Researcher: How can a small protein cover exposed nonpolar side chains while accommodating the lysines and glutamates among them? That is the problem posed by this largely helical site on a bacterial Apea-like HEPN domain-containing protein.

The target sequence is: MLMLEEIYKSKKPQHSDYFNLRIQRGLSWFKKALELDQELEFKFISLWISFNSIYAQETEVRQDQQSLHQFLETLCQKDVEQKLQHIVWEKYSQPISTLLDSPYTDQGFWDYRHHKVSLESCREALDQQKQKIQKAVQERNLTEILLVIFNRLSTLHYQLMQGGATYQTSFNVKQLQDSCRVLAGLLPTFICILLENAATWDSGKPYYPVVQVS

The starting minibinder, of 66 residues, is: SILAALRAAGLSKVLENIKDLWGLEDDDESIFRFFSGSSSSGASVLRSLFEVLGIDPDEETEEYFQ

Modeller: Every structure and outcome here is predicted, and none rests on measurement.

Researcher: Hypothetically, would W22E/S36A make this binder worse at binding the target or better?

Modeller: Worse, by prediction, so the starting design stays. Binder Trp22 lies against target Lys83, His86 and Ile87, while binder Ser36 only grazes target Glu81. The variant has no reliable placement. Trading a broad aromatic ring for a charge is a plausible cause, but this step cannot separate the changes.

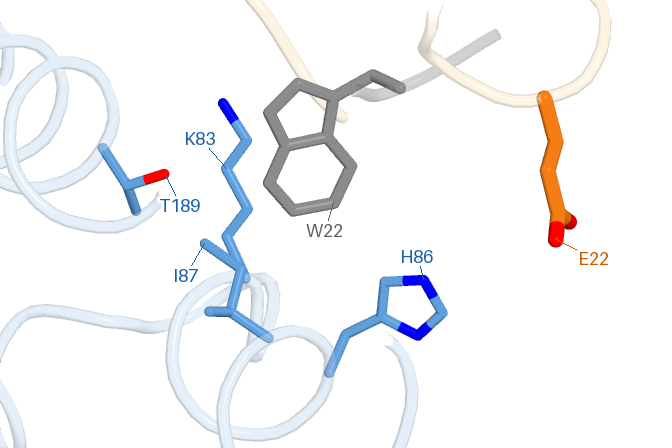
W22E is overlaid on the earlier pose near target Lys83, His86, Ile87 and Thr189, with the old side chain gray, the new one orange and target residues blue. Each close-up shows one of several predicted models, with close polar atoms joined by dashes; some don't hold up in repeat predictions, and the text doesn't count them.

Researcher: Is binding worse or better with L21F/F34S?

Modeller: Predicted binding is worse. Binder Leu21 touches target Lys91, Tyr92 and Gly185, and binder Phe34 meets target Cys192. Their backbones hydrogen-bond to target Lys91 and Lys83, respectively. The variant's position is uncertain, so crowding at 21 and lost nonpolar surface at 34 are only possibilities.

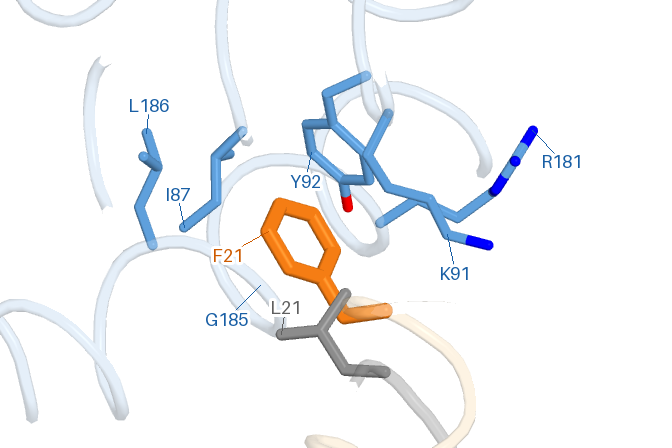
L21F is shown with target residues including Lys91, Tyr92 and Gly185.

Researcher: Were the binder to carry V45A, how would it fare against the best design so far?

Modeller: Far better in the prediction, and V45A is carried forward. In the binder's fourth helix, Ala45 touches target Leu195 and Glu196 just as valine does. Those unchanged partners do not explain the gain, though the smaller side chain may let the helix settle more comfortably.

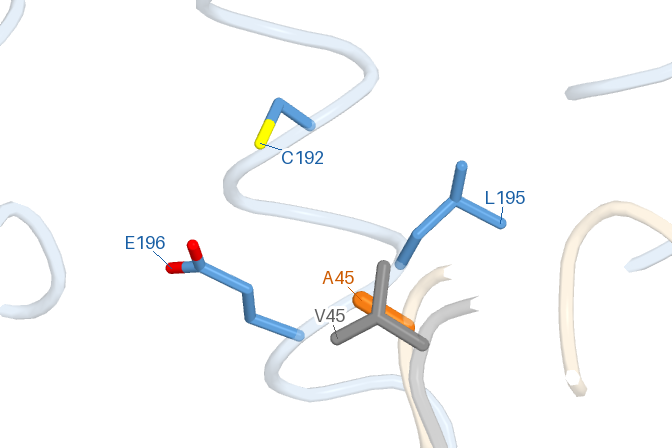
V45A is shown beside target Cys192, Leu195 and Glu196.

Researcher: I'm thinking about L21V/G23D. Is it worth it?

Modeller: Probably, yes. A gain in binding is predicted, and both changes join V45A. Binder Val21 retains only target Tyr92 among leucine's partners, and binder Trp22 loses a contact with target Lys91. However, binder Asp23 forms a salt bridge with that lysine, where the loop glycine has no steady contact. The charge pairing or the smaller residue at 21 could help, but neither is tested alone.

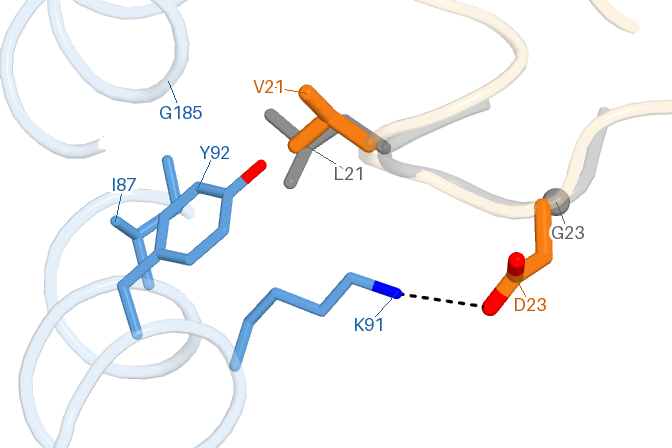
L21V/G23D is shown with target Ile87, Lys91, Tyr92 and Gly185.

Researcher: Would W22F/A45S, hypothetically, weaken binding or strengthen it?

Modeller: It is predicted to weaken it greatly. Both positions keep their partners. Binder Asp20 and Val21 gain contacts, while binder Lys13 loses target Glu35 and binder Ser48 loses its hydrogen bond to the backbone of target Leu195. A smaller ring may cover its patch less well, or a hydroxyl may be unwelcome beside that leucine.

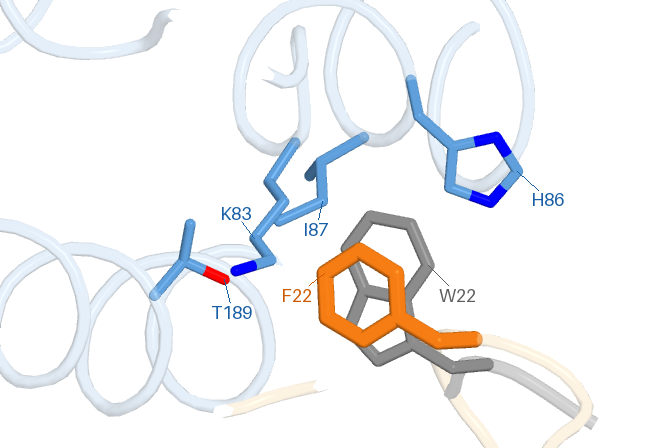
W22F is shown against target Lys83, His86, Ile87 and Thr189.

Researcher: Is binding worse or better with A45K?

Modeller: Worse, as modelled. Binder Lys45 keeps alanine's partners, reaches target Cys192 and forms salt bridges with target Glu81 and Glu196. But it also approaches the like charge of target Lys83, and binder Phe34 loses its contact with the cysteine. Repulsion and bulk may outweigh the new charge pairs.

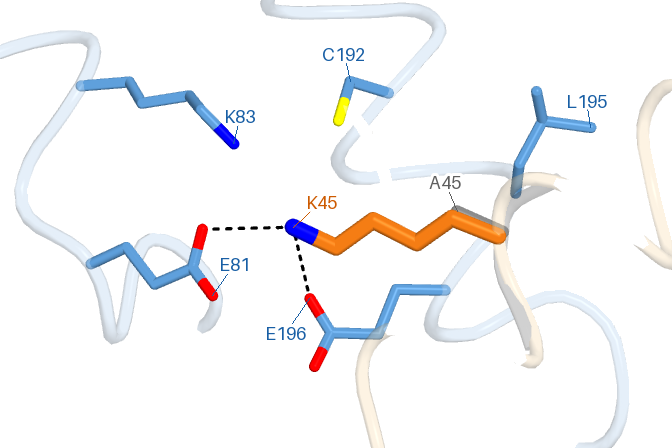
A45K is shown among target Glu81, Lys83, Cys192, Leu195 and Glu196.

Researcher: Were the binder to carry K13L, how would it compare?

Modeller: Likely on par in predicted binding, so Lys13 stays. Either side chain, on the binder's second helix, rests against target Leu34 and Glu35. This suggests that lysine's charge adds little here, and that its hydrocarbon stem serves about as well as leucine.

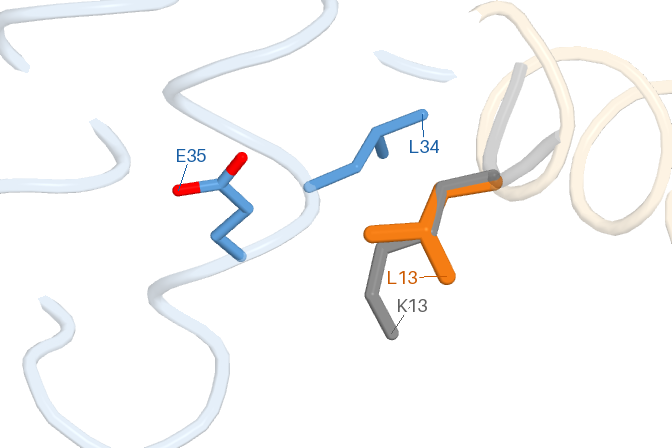
K13L is shown beside target Leu34 and Glu35.

Researcher: Is W22D worth considering?

Modeller: Probably not; binding is predicted to fall sharply. The variant cannot be placed with confidence. Aspartate is short and charged, and presumably cannot replace tryptophan's broad cover of target Lys83, His86 and Ile87, even with a lysine nearby. This time the loss belongs to binder position 22 alone.

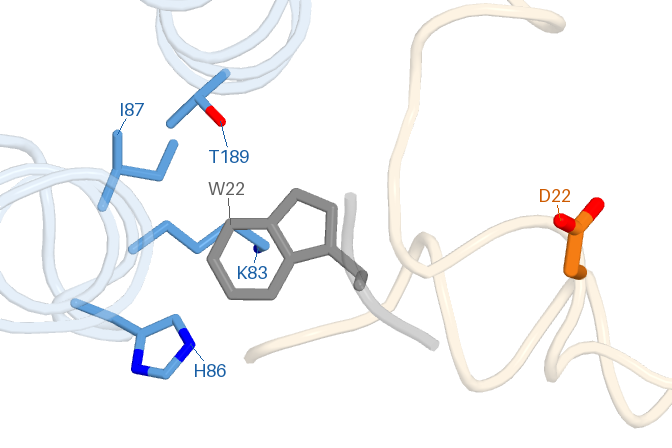
W22D is overlaid on the earlier pose beside target Lys83, His86, Ile87 and Thr189.

Researcher: Hypothetically, would G10E/I18M make a worse binder or a better one?

Modeller: A far worse one, the prediction says. Binder Gly10 sits in a loop and brushes target Lys31, while binder Ile18 rests on target Pro188. No dependable arrangement emerges for the variant. The loop may need glycine's flexibility, or methionine may fit the proline less well than branched isoleucine.

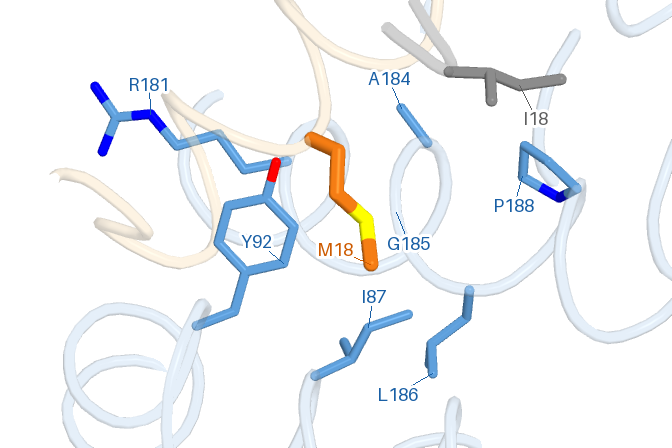
I18M is overlaid on the earlier pose near target residues including Ala184, Gly185 and Pro188.

Researcher: Does binding get worse or better with V52I?

Modeller: Neither; predicted binding is about the same, and Val52 stays. Both binder residues touch target Asn20, Ile23 and Gln24, with a backbone hydrogen bond to that glutamine. There seems to be room for an extra carbon, but no reward for it.

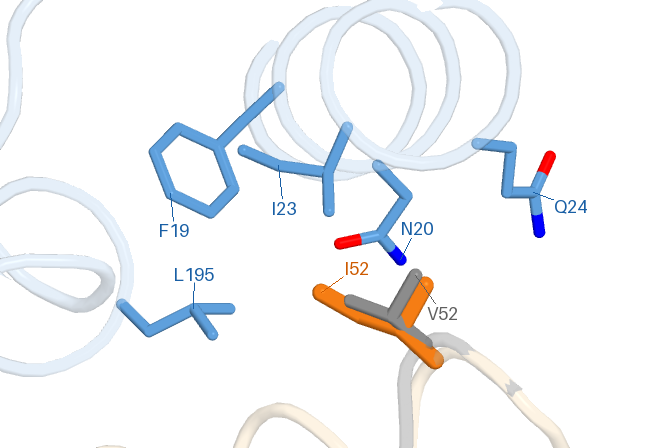
V52I is shown with target residues including Asn20, Ile23 and Gln24.

Researcher: How would a binder carrying K13Y/S48I fare against the best design so far?

Modeller: About level, by prediction, so neither change is kept. Binder Tyr13 retains target Leu34 and Glu35. Binder Ile48 gives up serine's hydrogen bond to target Leu195, but still touches it and adds target His15 and Ala198. Meanwhile, binder Asp23 loses its salt bridge and binder Phe34 loses target Cys192. The gains and losses may cancel.

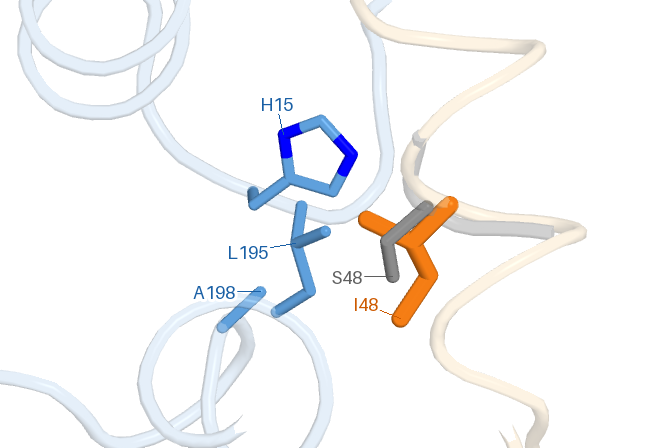
S48I is shown with target His15, Leu195 and Ala198.

Researcher: I'm wondering about A9G. Is it worthwhile?

Modeller: Probably not, as weaker binding is expected. Binder residue 9 only skims target Lys31 either way, so the contacts offer no explanation. Glycine generally favors helices less than alanine does, and may loosen the binder's first helix.

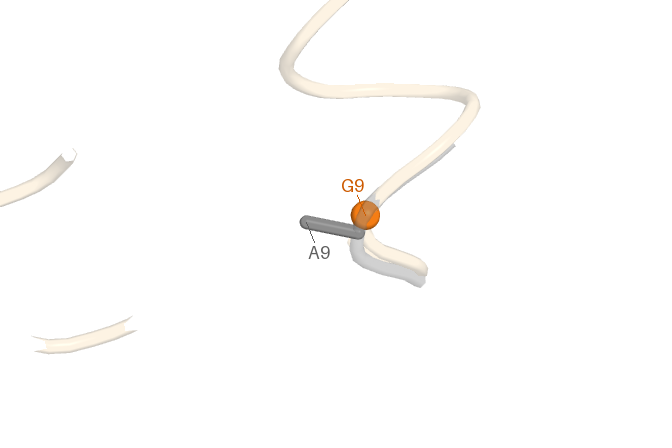
A9G is shown with no target residue close enough to be drawn.

Researcher: Hypothetically, would F34D hurt binding or help it?

Modeller: It is predicted to hurt badly. Binder Phe34, in the third helix, lies against target Lys83 and Cys192, and its backbone hydrogen-bonds to the lysine. With aspartate, the binding arrangement is uncertain. The ring probably supplies nonpolar cover that a carboxylate, which is costly to bury, cannot.

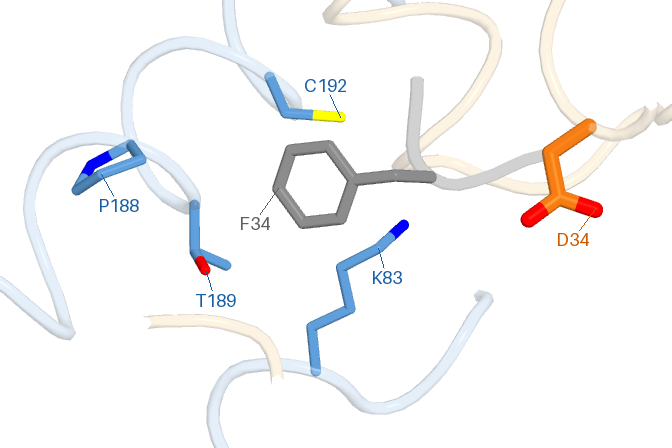
F34D is overlaid on the earlier pose near target Lys83, Pro188, Thr189 and Cys192.

Researcher: Is binding worse or better with G37H?

Modeller: Neither, as computed, so Gly37 stays. Both glycine and histidine in this binder loop make only glancing contact with target Glu81. The added ring apparently finds little to engage.

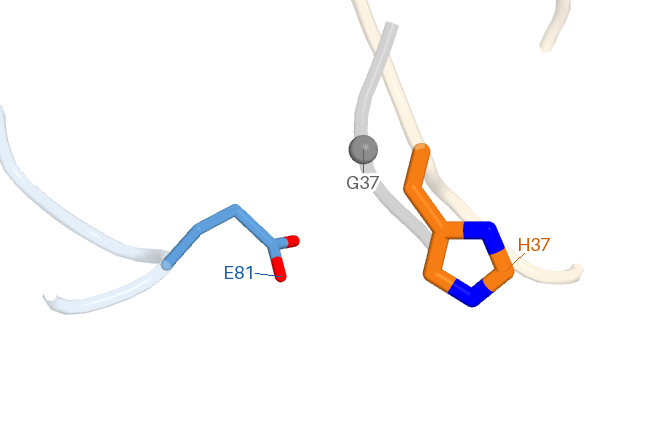
G37H is shown near target Glu81.

Researcher: Were the binder to carry L11F/L53Y, how would it fare?

Modeller: Far worse than the best design so far, by prediction. Binder Leu11 contacts target Lys31, and binder Leu53 scarcely reaches target Leu27. The variant has no trustworthy placement. Either aromatic ring might disturb the interface or the binder's own fold, and this step cannot say which.

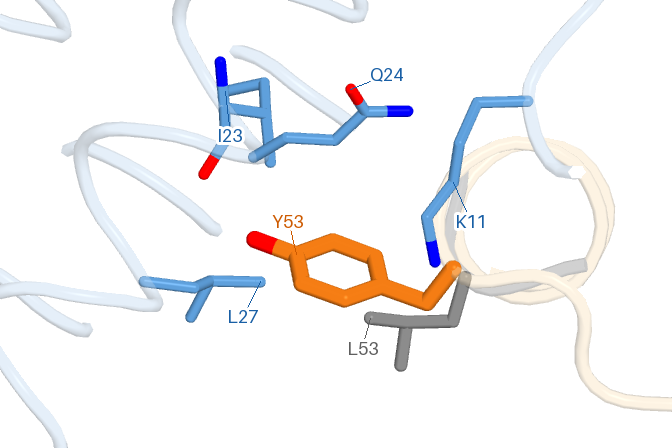
L53Y is overlaid on the earlier pose near target Lys11, Ile23, Gln24 and Leu27.

Researcher: Would N17W/A45H be worth making?

Modeller: Probably not; a large drop in binding is predicted. Binder Trp17 keeps asparagine's contacts with target Phe30 and Leu34 and adds target Ala184, hydrogen-bonding to its backbone. But binder His45 loses target Leu195, keeping only Glu196. Binder Ser48 also loses its hydrogen bond, and binder Lys13 loses target Glu35. Crowding at 45 would fit the valine and lysine results, though the tryptophan may contribute.

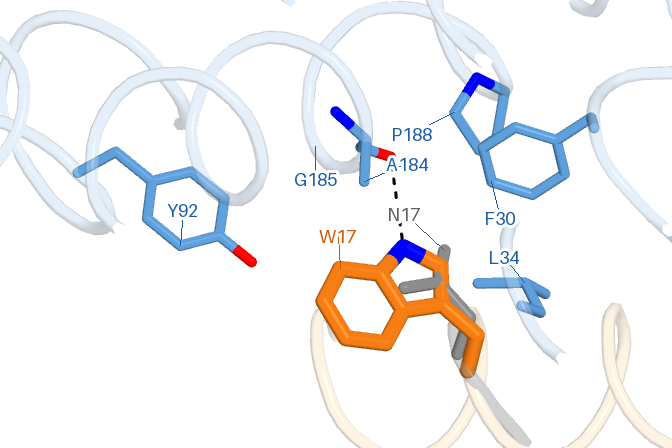
N17W is shown with target residues including Phe30, Leu34 and Ala184.

Researcher: Hypothetically, would L53Y alone make binding worse or better?

Modeller: Far worse, as modelled. Binder Tyr53 makes fuller contact with target Leu27 than leucine does, but the binder shifts and its Val14 loses target Leu34. The larger ring may push the interface out of alignment. This change is enough for a large predicted loss without L11F, whose own effect remains unknown.

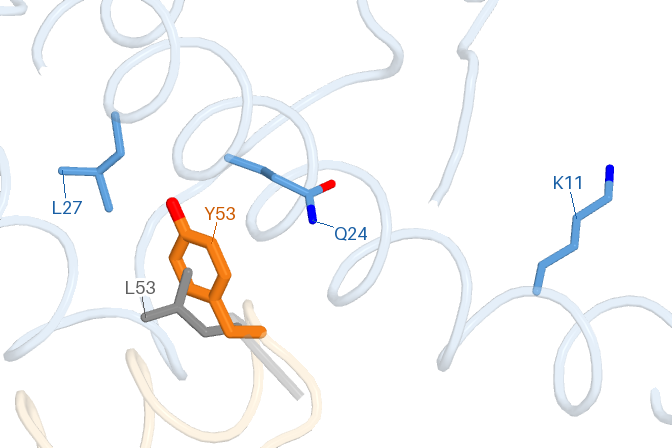
L53Y is shown beside target Lys11, Gln24 and Leu27.

Researcher: Which design is best overall?

Modeller: The one carrying L21V/G23D/V45A. Its predicted binding is far better than the starting design's, and its interface is modelled with confidence.

Its sequence is: SILAALRAAGLSKVLENIKDVWDLEDDDESIFRFFSGSSSSGASALRSLFEVLGIDPDEETEEYFQ

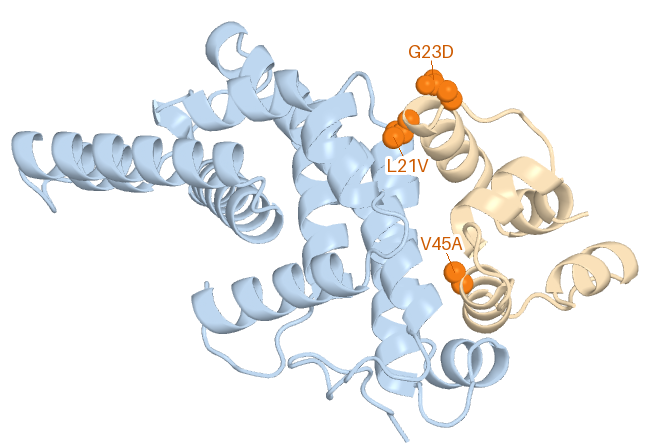
The whole final complex is shown with the target pale blue, the binder pale orange and the side chains of L21V/G23D/V45A as orange spheres.

Researcher: What does this target want from a binder?

Modeller: The predictions favor large aromatic side chains at binder positions 22 and 34: tryptophan against target Lys83, His86 and Ile87, and phenylalanine against target Lys83 and Cys192. At binder position 45 they favor small, nonpolar alanine, facing target Leu195 and Glu196. Binder Val21 and Asp23 are favored as a pair, beside target Tyr92 and Lys91. Binder Val14, Ile18, Phe35 and Leu49 add nonpolar contacts, although none is tested alone.

There is latitude at binder positions 13, 37 and 52, and perhaps 48. The predictions argue against acidic residues at binder positions 22 and 34, bulk at 45, tyrosine at 53 and glycine at helical position 9. They favor preserving the fit of the whole interface over adding a salt bridge or contact at its expense.